# Shaping a nanobody against RsfS

A tryptophan, the largest of the side chains, sits in a helix of the bacterial ribosomal silencing factor RsfS, close to a pair of leucines. This patch is part of the site that our binder, a 116-residue nanobody, is designed to meet. Every structure and binding effect described here is a computed prediction, not a measurement.

Target sequence: MTSEQLKDFVVKLLDEKKATNIHVIDVRGKSALTDFMVIASGTSSRQVSSLAEILQTSLHKEKIRALSLEGRSEGEWVLMDLNDVIVHLFKPEIRDHYNLETLWAEGEKSISAQRGLPSTLTP

Starting nanobody: QVQLQESGGGLVQAGGSLRLSCVASGRNLSSDVMVWFRQAPGKERKFVAAIWDELIAYAESVKGRFTISRDNAKNTVHLQMNSLKPEDTAVYYCHSMDVRAPRDYWGKGTQVTVSS

A model of the two together, with the target as the first chain:
């Protein structure tokens, strides 16, 4: 499964299971750290934990094991590291995940507007 | 134990400049999402600027005046603040977010006061 196929699989499953505010940040060619970040919210800590378990179970059926899955028991901020895709699940109204979406939307615009010139390099 | 420490705040006249620094111990910041937030008295904490890898973002109210940068060799993030206005008065917080674990860290903040 390619990183794009894996991202699509995660997004589809989160949408089917009623995660909210699903946002995908494509950083291919912009970061060496990962290909995609998927950010979503559950409606409660219980739903956040359930979404994480559903993702893990469904990915295992596809023979994909996360490098890590942390925060599931609390259900406040869950991170599933799939290497080329990093999934963040937040309890509702966590504003920090919104700032991540803004960062990458703004960074994408800056990089695109300044292609051919070093835009993020400092002296 | 991870600690973030801000410095460089103070009192400055409108139109002046300040340079904030955030240095970390106990963790390498090079892969983290580093964010500056600010909080004015009686207001909610607001996003100012962020840097992750080669991606940089600014709040609209500071674009063109503030510049975020990172010095990985010194494990330090900077915020250069030029053309300061009284509305920039706030406590400025450094924030580090791990992108591969659900953990974040906050500095204690540094006061910036811009007088007319």
């Amino acid at each position: 499964m390619t990183s794009e196929q894996l991202k699509d699989f995660v997004v589809k499953l989160l949408d089917e299971k009623k995660a909210t505010n699903i946002h995908v940040i494509d950083v291919r060619g912009k970061s060496a750290l990962t290909d995609f970040m998927v950010i979503a919210s559950g409606t409660s800590s219980r739903q956040v934990s359930s979404l994480a378990e559903i993702l893990q179970t469904s990915l295992h059926k596809e023979k994909i094991r996360a490098l890590s899955l942390e925060g599931r028991s609390e259900g406040e901020w869950v991170l599933m590291d799939l290497n080329d895709v990093i999934v963040h699940l937040f309890k509702p109204e966590i504003r920090d995940h919104y700032n991540l979406e803004t960062l990458w939307a703004e960074g994408e615009k800056s990089i695109s507007a300044q292609r051919g010139l070093p835009s993020t390099l400092t002296p | 134990q991870v600690q973030l420490q801000e410095s460089g705040g103070g009192l400055v006249q409108a139109g002046g400049s300040l340079r904030l620094s955030c240095v970390a111990s106990g963790r390498n910041l090079s892969s983290d999402v580093m964010v500056w937030f600010r909080q004015a008295p009686g207001k909610e904490r607001k996003f100012v600027a962020a840097i992750w890898d080669e991606l940089i973002a600014y709040a609209e109210s500071v674009k063109g005046r503030f510049t975020i940068s990172r010095d990985n060799a010194k494990n330090t993030v900077h915020l250069q603040m030029n053309s300061l206005k009284p509305e920039d008065t706030a406590v400025y917080y450094c924030h580090s977010m791990d992108v591969r674990a659900p953990r974040d860290y906050w500095g204690k903040g540094t006061q910036v006061t811009v007088s007319s």

Numbering runs sequentially along each chain and follows no antibody scheme. Mutations are always in the nanobody, whose binding loops are CDR1, CDR2 and CDR3. Each variant is built on and compared with the best design so far, called the current lead.

## 1. Positions 102 and 103

What happens when CDR3 takes P to Y at position 102 and R to Q at position 103? The variant comes out far behind in the prediction, with no reliable placement on the target. In the current lead, P102 rests against the target's E70, W77 and L79, and R103 forms a salt bridge with E70. Added bulk or lost charge could be responsible.

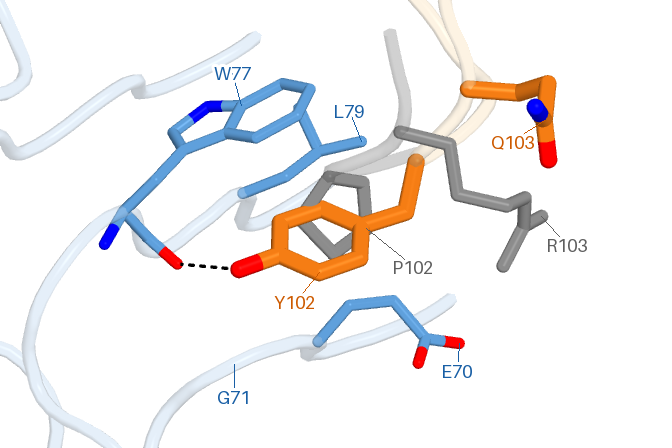
P to Y at 102 and R to Q at 103 near target E70, W77 and L79, with old side chains gray, new ones orange and target residues blue. Throughout, dashed lines are the polar contacts of just the one model drawn; a bond that most other predictions lack is treated as absent in the text.

## 2. Positions 52 and 103

How about W to V at position 52, in CDR2, with R to L at position 103? Predicted affinity falls. The tryptophan spans the target's V27, S31, L33 and W104, whereas valine keeps only W104. Leucine cannot pair with the target's E70, and a new salt bridge from binder D104 to target R72 apparently fails to compensate.

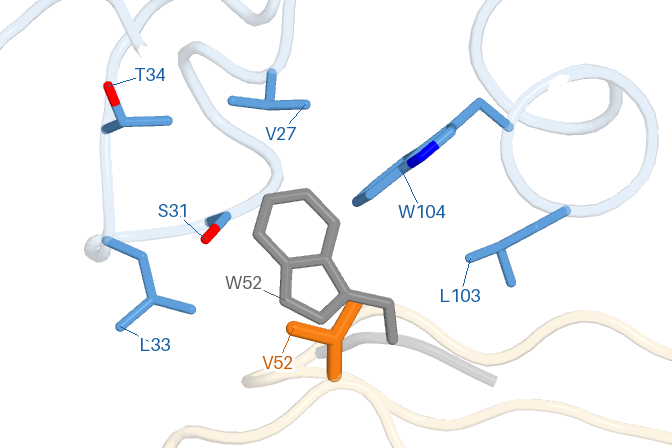
W to V at 52 near target V27, S31, L33 and W104.

## 3. Positions 102 and 104

What follows from P to E at position 102 and D to P at position 104, both in CDR3? The pair is predicted to be strongly deleterious, and the complex becomes uncertain. Removing the aspartate could ease repulsion from the target's D96, but glutamate may bring a new conflict with its E70, and moving the proline may reshape the loop.

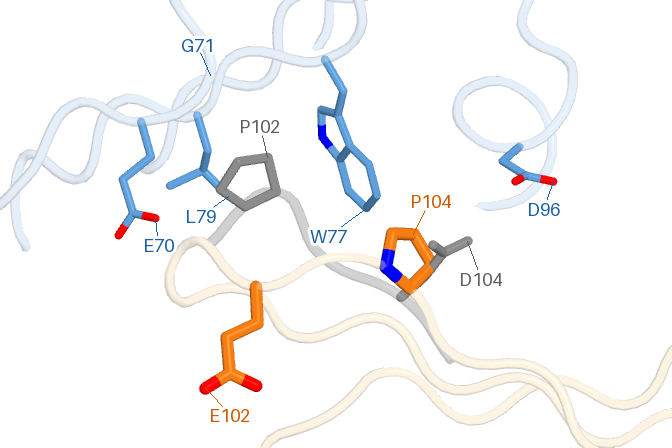
P to E at 102 and D to P at 104, overlaid on the earlier pose, near target E70, W77 and D96.

## 4. Positions 55 and 97

How does the design respond to L to P at position 55 in CDR2 and M to G at position 97 in CDR3? Predicted affinity falls steeply, and no trustworthy pose emerges. L55 lies against the target's W104 and G107, and M97 against its W77 and L100. Both mutations remove nonpolar surface and alter backbone flexibility.

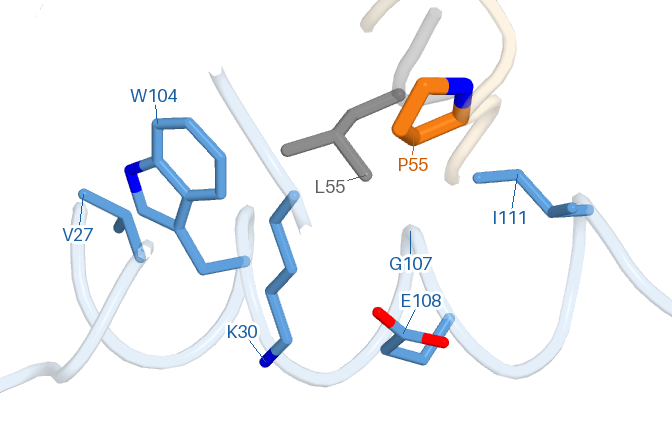
L to P at 55 near target W104 and G107.

## 5. Positions 99 and 103

What if CDR3 receives V to H at position 99 and R to N at position 103? This variant comes out behind in the prediction, its placement in doubt. A polar ring may suit the target's M37 less well than valine does, and asparagine lacks the charge to bridge to its E70.

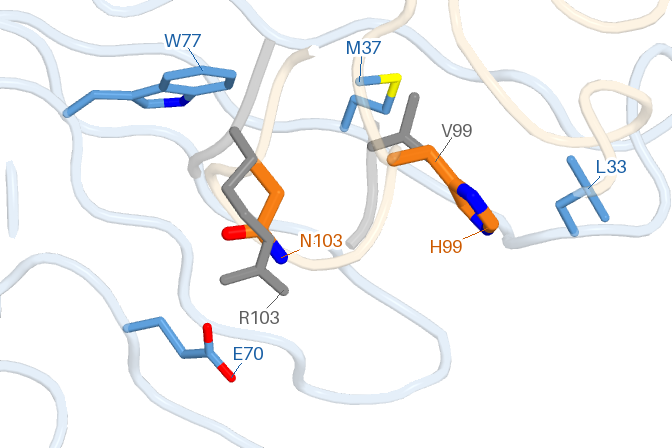
V to H at 99 and R to N at 103 near target M37 and E70.

## 6. Positions 52 and 57

Where do W to L at position 52 and A to N at position 57, both in CDR2, take the design? Predicted affinity rises, making this the current lead. Leucine only grazes the target's K30, S31, L33 and M37. Alanine met the target's L103 and E106; asparagine hydrogen-bonds to the L103 backbone and touches W104. Binder E54 also gains a backbone hydrogen bond with target K30. These new bonds plausibly outweigh the lost ring, though neither mutation is tested alone.

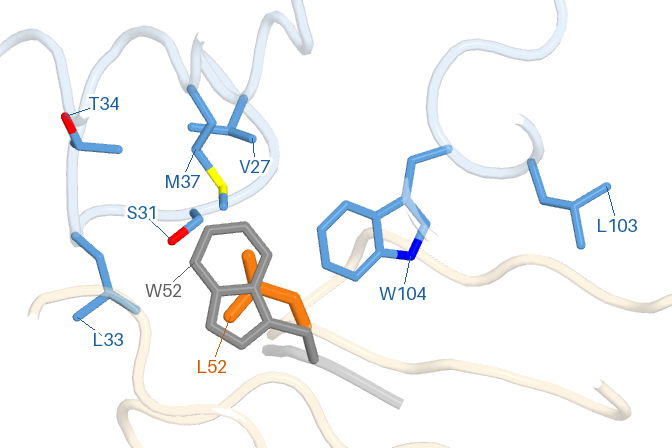
W to L at 52 near target S31, L33, M37 and W104.

## 7. Positions 95 and 102

What do H to L at position 95 and P to V at position 102 do for CDR3? They are predicted to be deleterious. Leucine reaches the target's Y98, where histidine made no lasting contact, and valine keeps proline's neighbours while adding a backbone hydrogen bond to the target's E70. Yet binder R103 loses its salt bridge, so proline may help position that arginine.

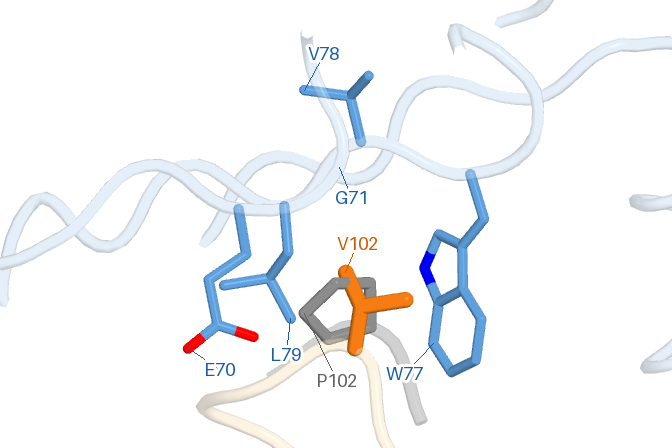
P to V at 102 near target E70, W77 and L79.

## 8. Positions 54 and 100

How does E to R at position 54 in CDR2 fare alongside R to F at position 100 in CDR3? The variant comes out behind in the prediction. R54 keeps the backbone bond with target K30 and adds one to G29. Phenylalanine stays near the target's D81 and I86, but cannot reproduce arginine's salt bridge to D81 or its hydrogen bonds to the L33 and N83 backbones. That loss is the likelier cause.

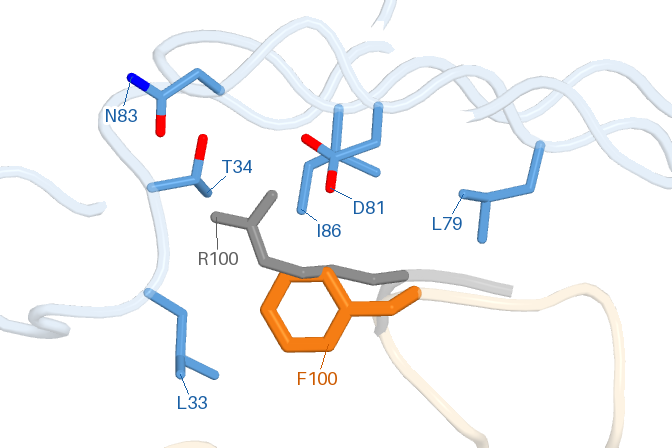
R to F at 100 near target L33, D81, N83 and I86.

## 9. Positions 103 and 104

What comes of R to N at position 103 and D to G at position 104, late in CDR3? Predicted affinity falls. The salt bridge to the target's E70 disappears, and aspartate's contact with its W77 dwindles to a graze. Both replacements seem too short to engage this surface.

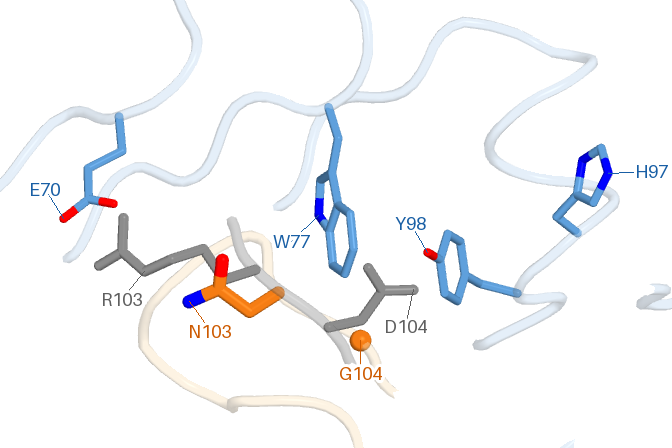
R to N at 103 and D to G at 104 near target E70, W77 and Y98.

## 10. Positions 33 and 99

What is the effect of V to I at position 33 in CDR1 and V to L at position 99 in CDR3? The pair is predicted to be beneficial and joins the current lead. Isoleucine retains valine's contact with the target's W104, while L99 settles against its L33, which V99 only brushed. Binder D53 also regains a hydrogen bond to the target's A32 backbone. An extra carbon at each position probably fills nonpolar space more fully.

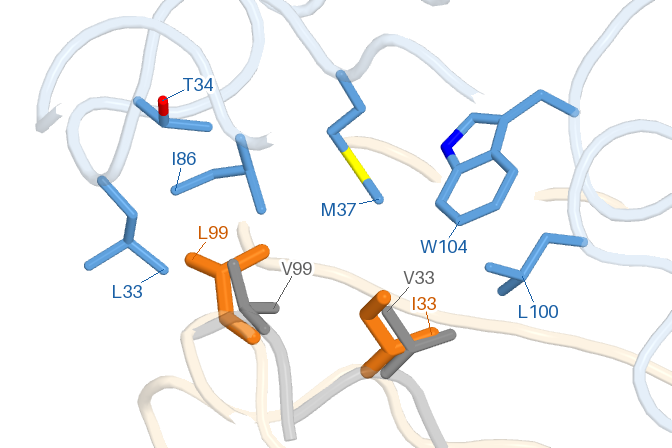
V to I at 33 and V to L at 99 near target L33 and W104.

## 11. Positions 33 and 54

And I to M at position 33, with E to D at position 54? Predicted affinity drops sharply. Aspartate preserves the contacts with target K30, but methionine leaves the target's W104 for L100 and L103. Binder R100 also loses its hydrogen bond to the target's N83 backbone, suggesting that the disturbance spreads across the interface.

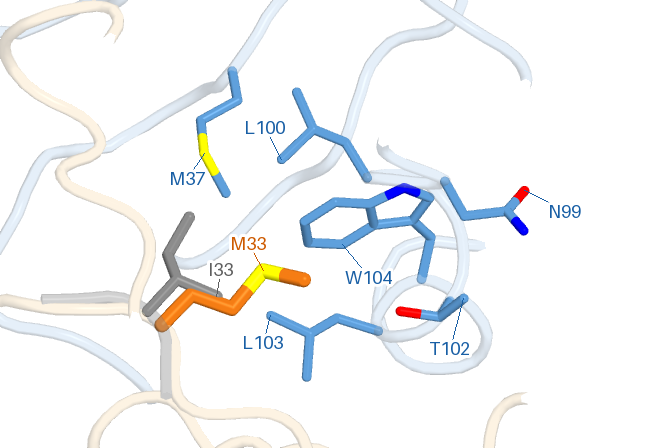
I to M at 33 near target L100, L103 and W104.

## 12. Positions 53 and 101

What results from D to Y at position 53 in CDR2 and A to E at position 101 in CDR3? The variant lands far behind in the prediction and cannot be placed with confidence. D53 hydrogen-bonds to the target's S31 and A32 backbone, a geometry that a bulky tyrosine is unlikely to match. Glutamate may also be repelled by the target's E70, which alanine merely skirts.

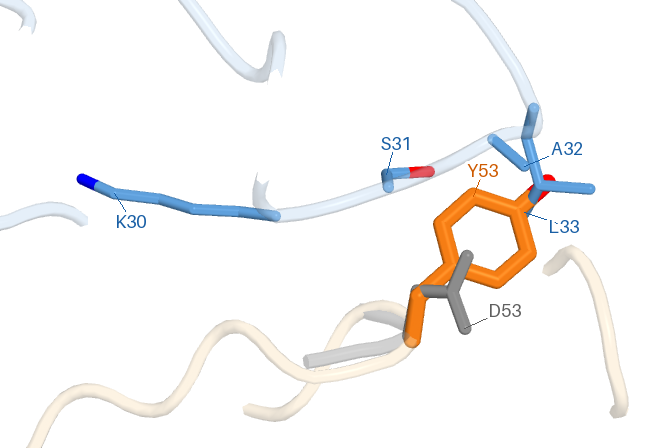
D to Y at 53, overlaid on the earlier pose, near target S31, A32 and L33.

## 13. Positions 55 and 100

How do L to D at position 55 and R to K at position 100 compare with the current lead? They are predicted to be strongly deleterious. Aspartate keeps leucine's neighbours, the target's K30 and W104, and hydrogen-bonds to W104, but burying a charge there may be costly. Lysine keeps the salt bridge to the target's D81 yet loses the backbone bonds made by arginine's broad, branched tip.

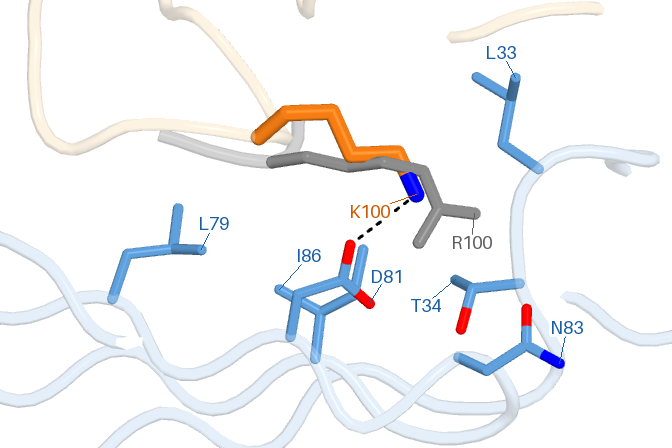
R to K at 100 near target L33, D81, N83 and I86.

## 14. Positions 31 and 52

What about S to F at position 31 in CDR1 and L to I at position 52 in CDR2? Predicted affinity falls. Position 31 still meets the target's L33, and position 52 still meets its W104, as the leucine now does in the current lead. The contacts do not explain this result.

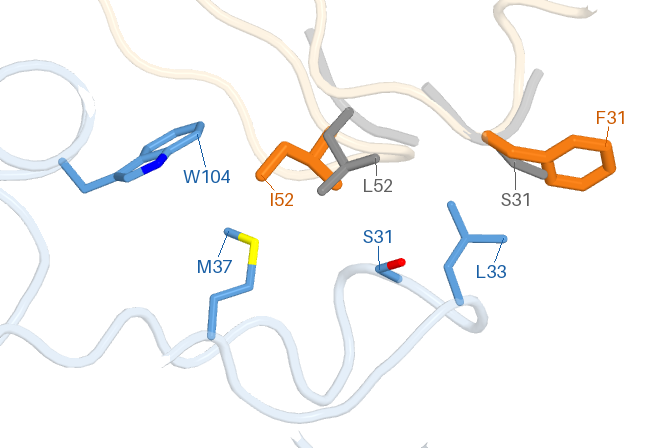
S to F at 31 and L to I at 52 near target L33 and W104.

## 15. Positions 33 and 103

Where does I to L at position 33 leave the design when paired with R to H at position 103? Far behind in the prediction, and in a shifted pose. Leucine trades the target's W104 for L103, and histidine loses the E70 salt bridge. As with methionine at 33, binder R100 lets go of the target's N83 backbone. Valine and isoleucine branch next to the backbone, a shape this position may prefer.

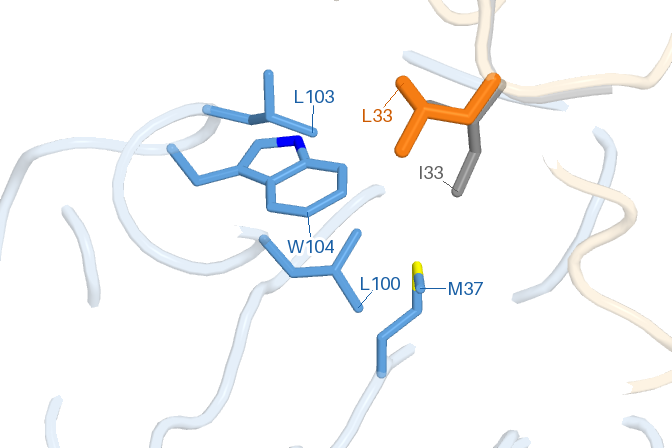
I to L at 33 near target L103 and W104.

## 16. Positions 97 and 98

What happens with M to L at position 97 and D to P at position 98, early in CDR3? The variant comes out ahead in the prediction and becomes the current lead. Leucine keeps the target's Y98 and L100 but gives up W77; proline has no lasting contact, where aspartate grazed the target's L79. The pose shifts, bringing binder A50 against target W104 and letting binder N57 hydrogen-bond to the target's A105 backbone. A stiffer loop may favor this seating.

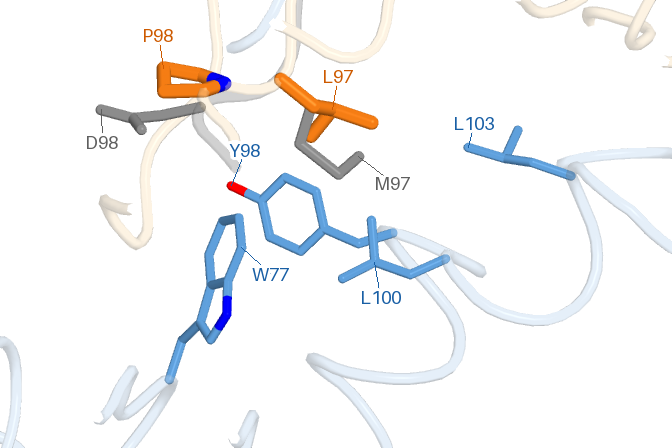
M to L at 97 and D to P at 98 near target W77, Y98 and L100, with the old binder overlaid on the new pose.

## 17. Positions 53 and 56

How does CDR2 respond to D to N at position 53 and I to E at position 56? Predicted affinity falls a long way, and the pose moves. Asparagine still reaches the target's S31, but loses L33 and the A32 backbone bond. Position 56 remains peripheral, though its new charge approaches the target's E106. Binder N57 also loses its bond to target A105.

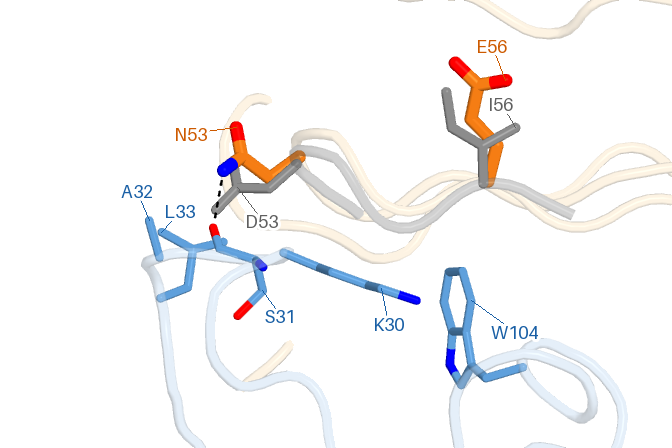
D to N at 53 and I to E at 56 near target S31, A32 and W104.

## 18. Positions 52 and 54

What do L to W at position 52 and E to G at position 54 bring to CDR2? The combination is predicted to be deleterious. Tryptophan touches much more than leucine, including the target's V27, L33 and M37, but glycine loses the K30 contacts. The pose shifts, separating binder A50 and L55 from target W104. A broader footprint for one residue may come at its neighbours' expense.

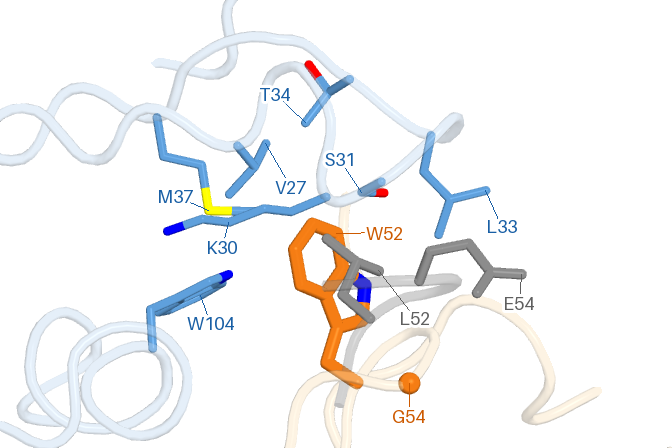
L to W at 52 and E to G at 54 near target K30, L33 and W104.

## 19. Positions 55 and 57

What follows from L to D at position 55 and N to S at position 57, both in CDR2? The variant comes out far behind in the prediction. Aspartate again hydrogen-bonds to the target's W104 while placing a charge against its ring. Serine keeps the bond to the target's L103 backbone, but loses the A105 bond and asparagine's close fit against L103 and W104.

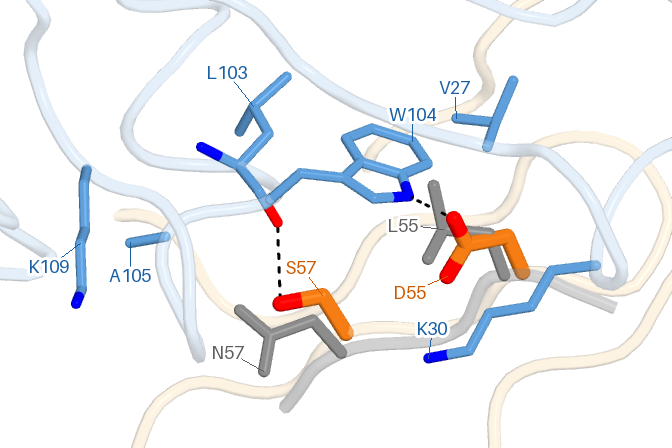
L to D at 55 and N to S at 57 near target L103, W104 and A105.

## The resulting design

The best design overall is variant 16, which carries I33, L52, N57, L97, P98 and L99 from variants 6, 10 and 16. It comes out far ahead of the start in the prediction, with a confidently modelled interface.

Final nanobody: QVQLQESGGGLVQAGGSLRLSCVASGRNLSSDIMVWFRQAPGKERKFVAAILDELINYAESVKGRFTISRDNAKNTVHLQMNSLKPEDTAVYYCHSLPLRAPRDYWGKGTQVTVSS

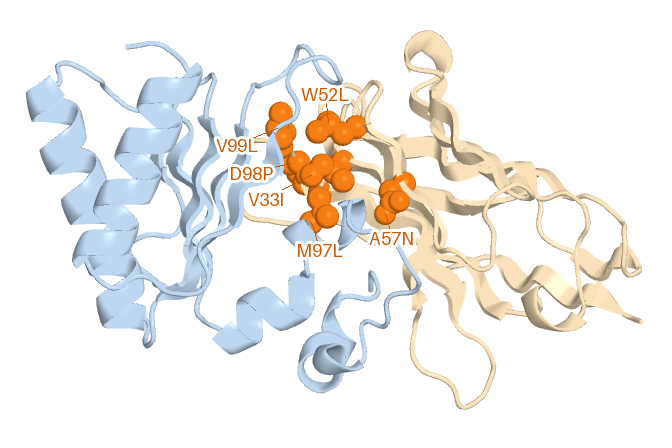
The whole final complex, with the target pale blue, the binder pale orange and side chains that differ from the start as orange spheres.

## What RsfS wants from a binder

Because the mutations come in pairs, preferences at single positions are inferences. Around the target's W104, the predictions favor compact nonpolar side chains: binder I33, A50, L52 and L55. They also favor leucine at 97 against the target's Y98 and L100, and at 99 against its L33, with prolines at 98 and 102 probably shaping CDR3.

Polar contacts surround this core. Binder D53 bonds to the target's S31 and A32, the backbone of E54 to K30, and N57 to the L103 and A105 backbones. The predictions favor arginine at both 100 and 103, facing the target's acidic D81 and E70; every variant that replaces either one falls behind.

They disfavor aspartate at 55, leucine or methionine at 33, replacing D53, and glutamate at 101 or 102 beside the target's E70. Above all, they favor side chains that fit while leaving their neighbours' contacts intact.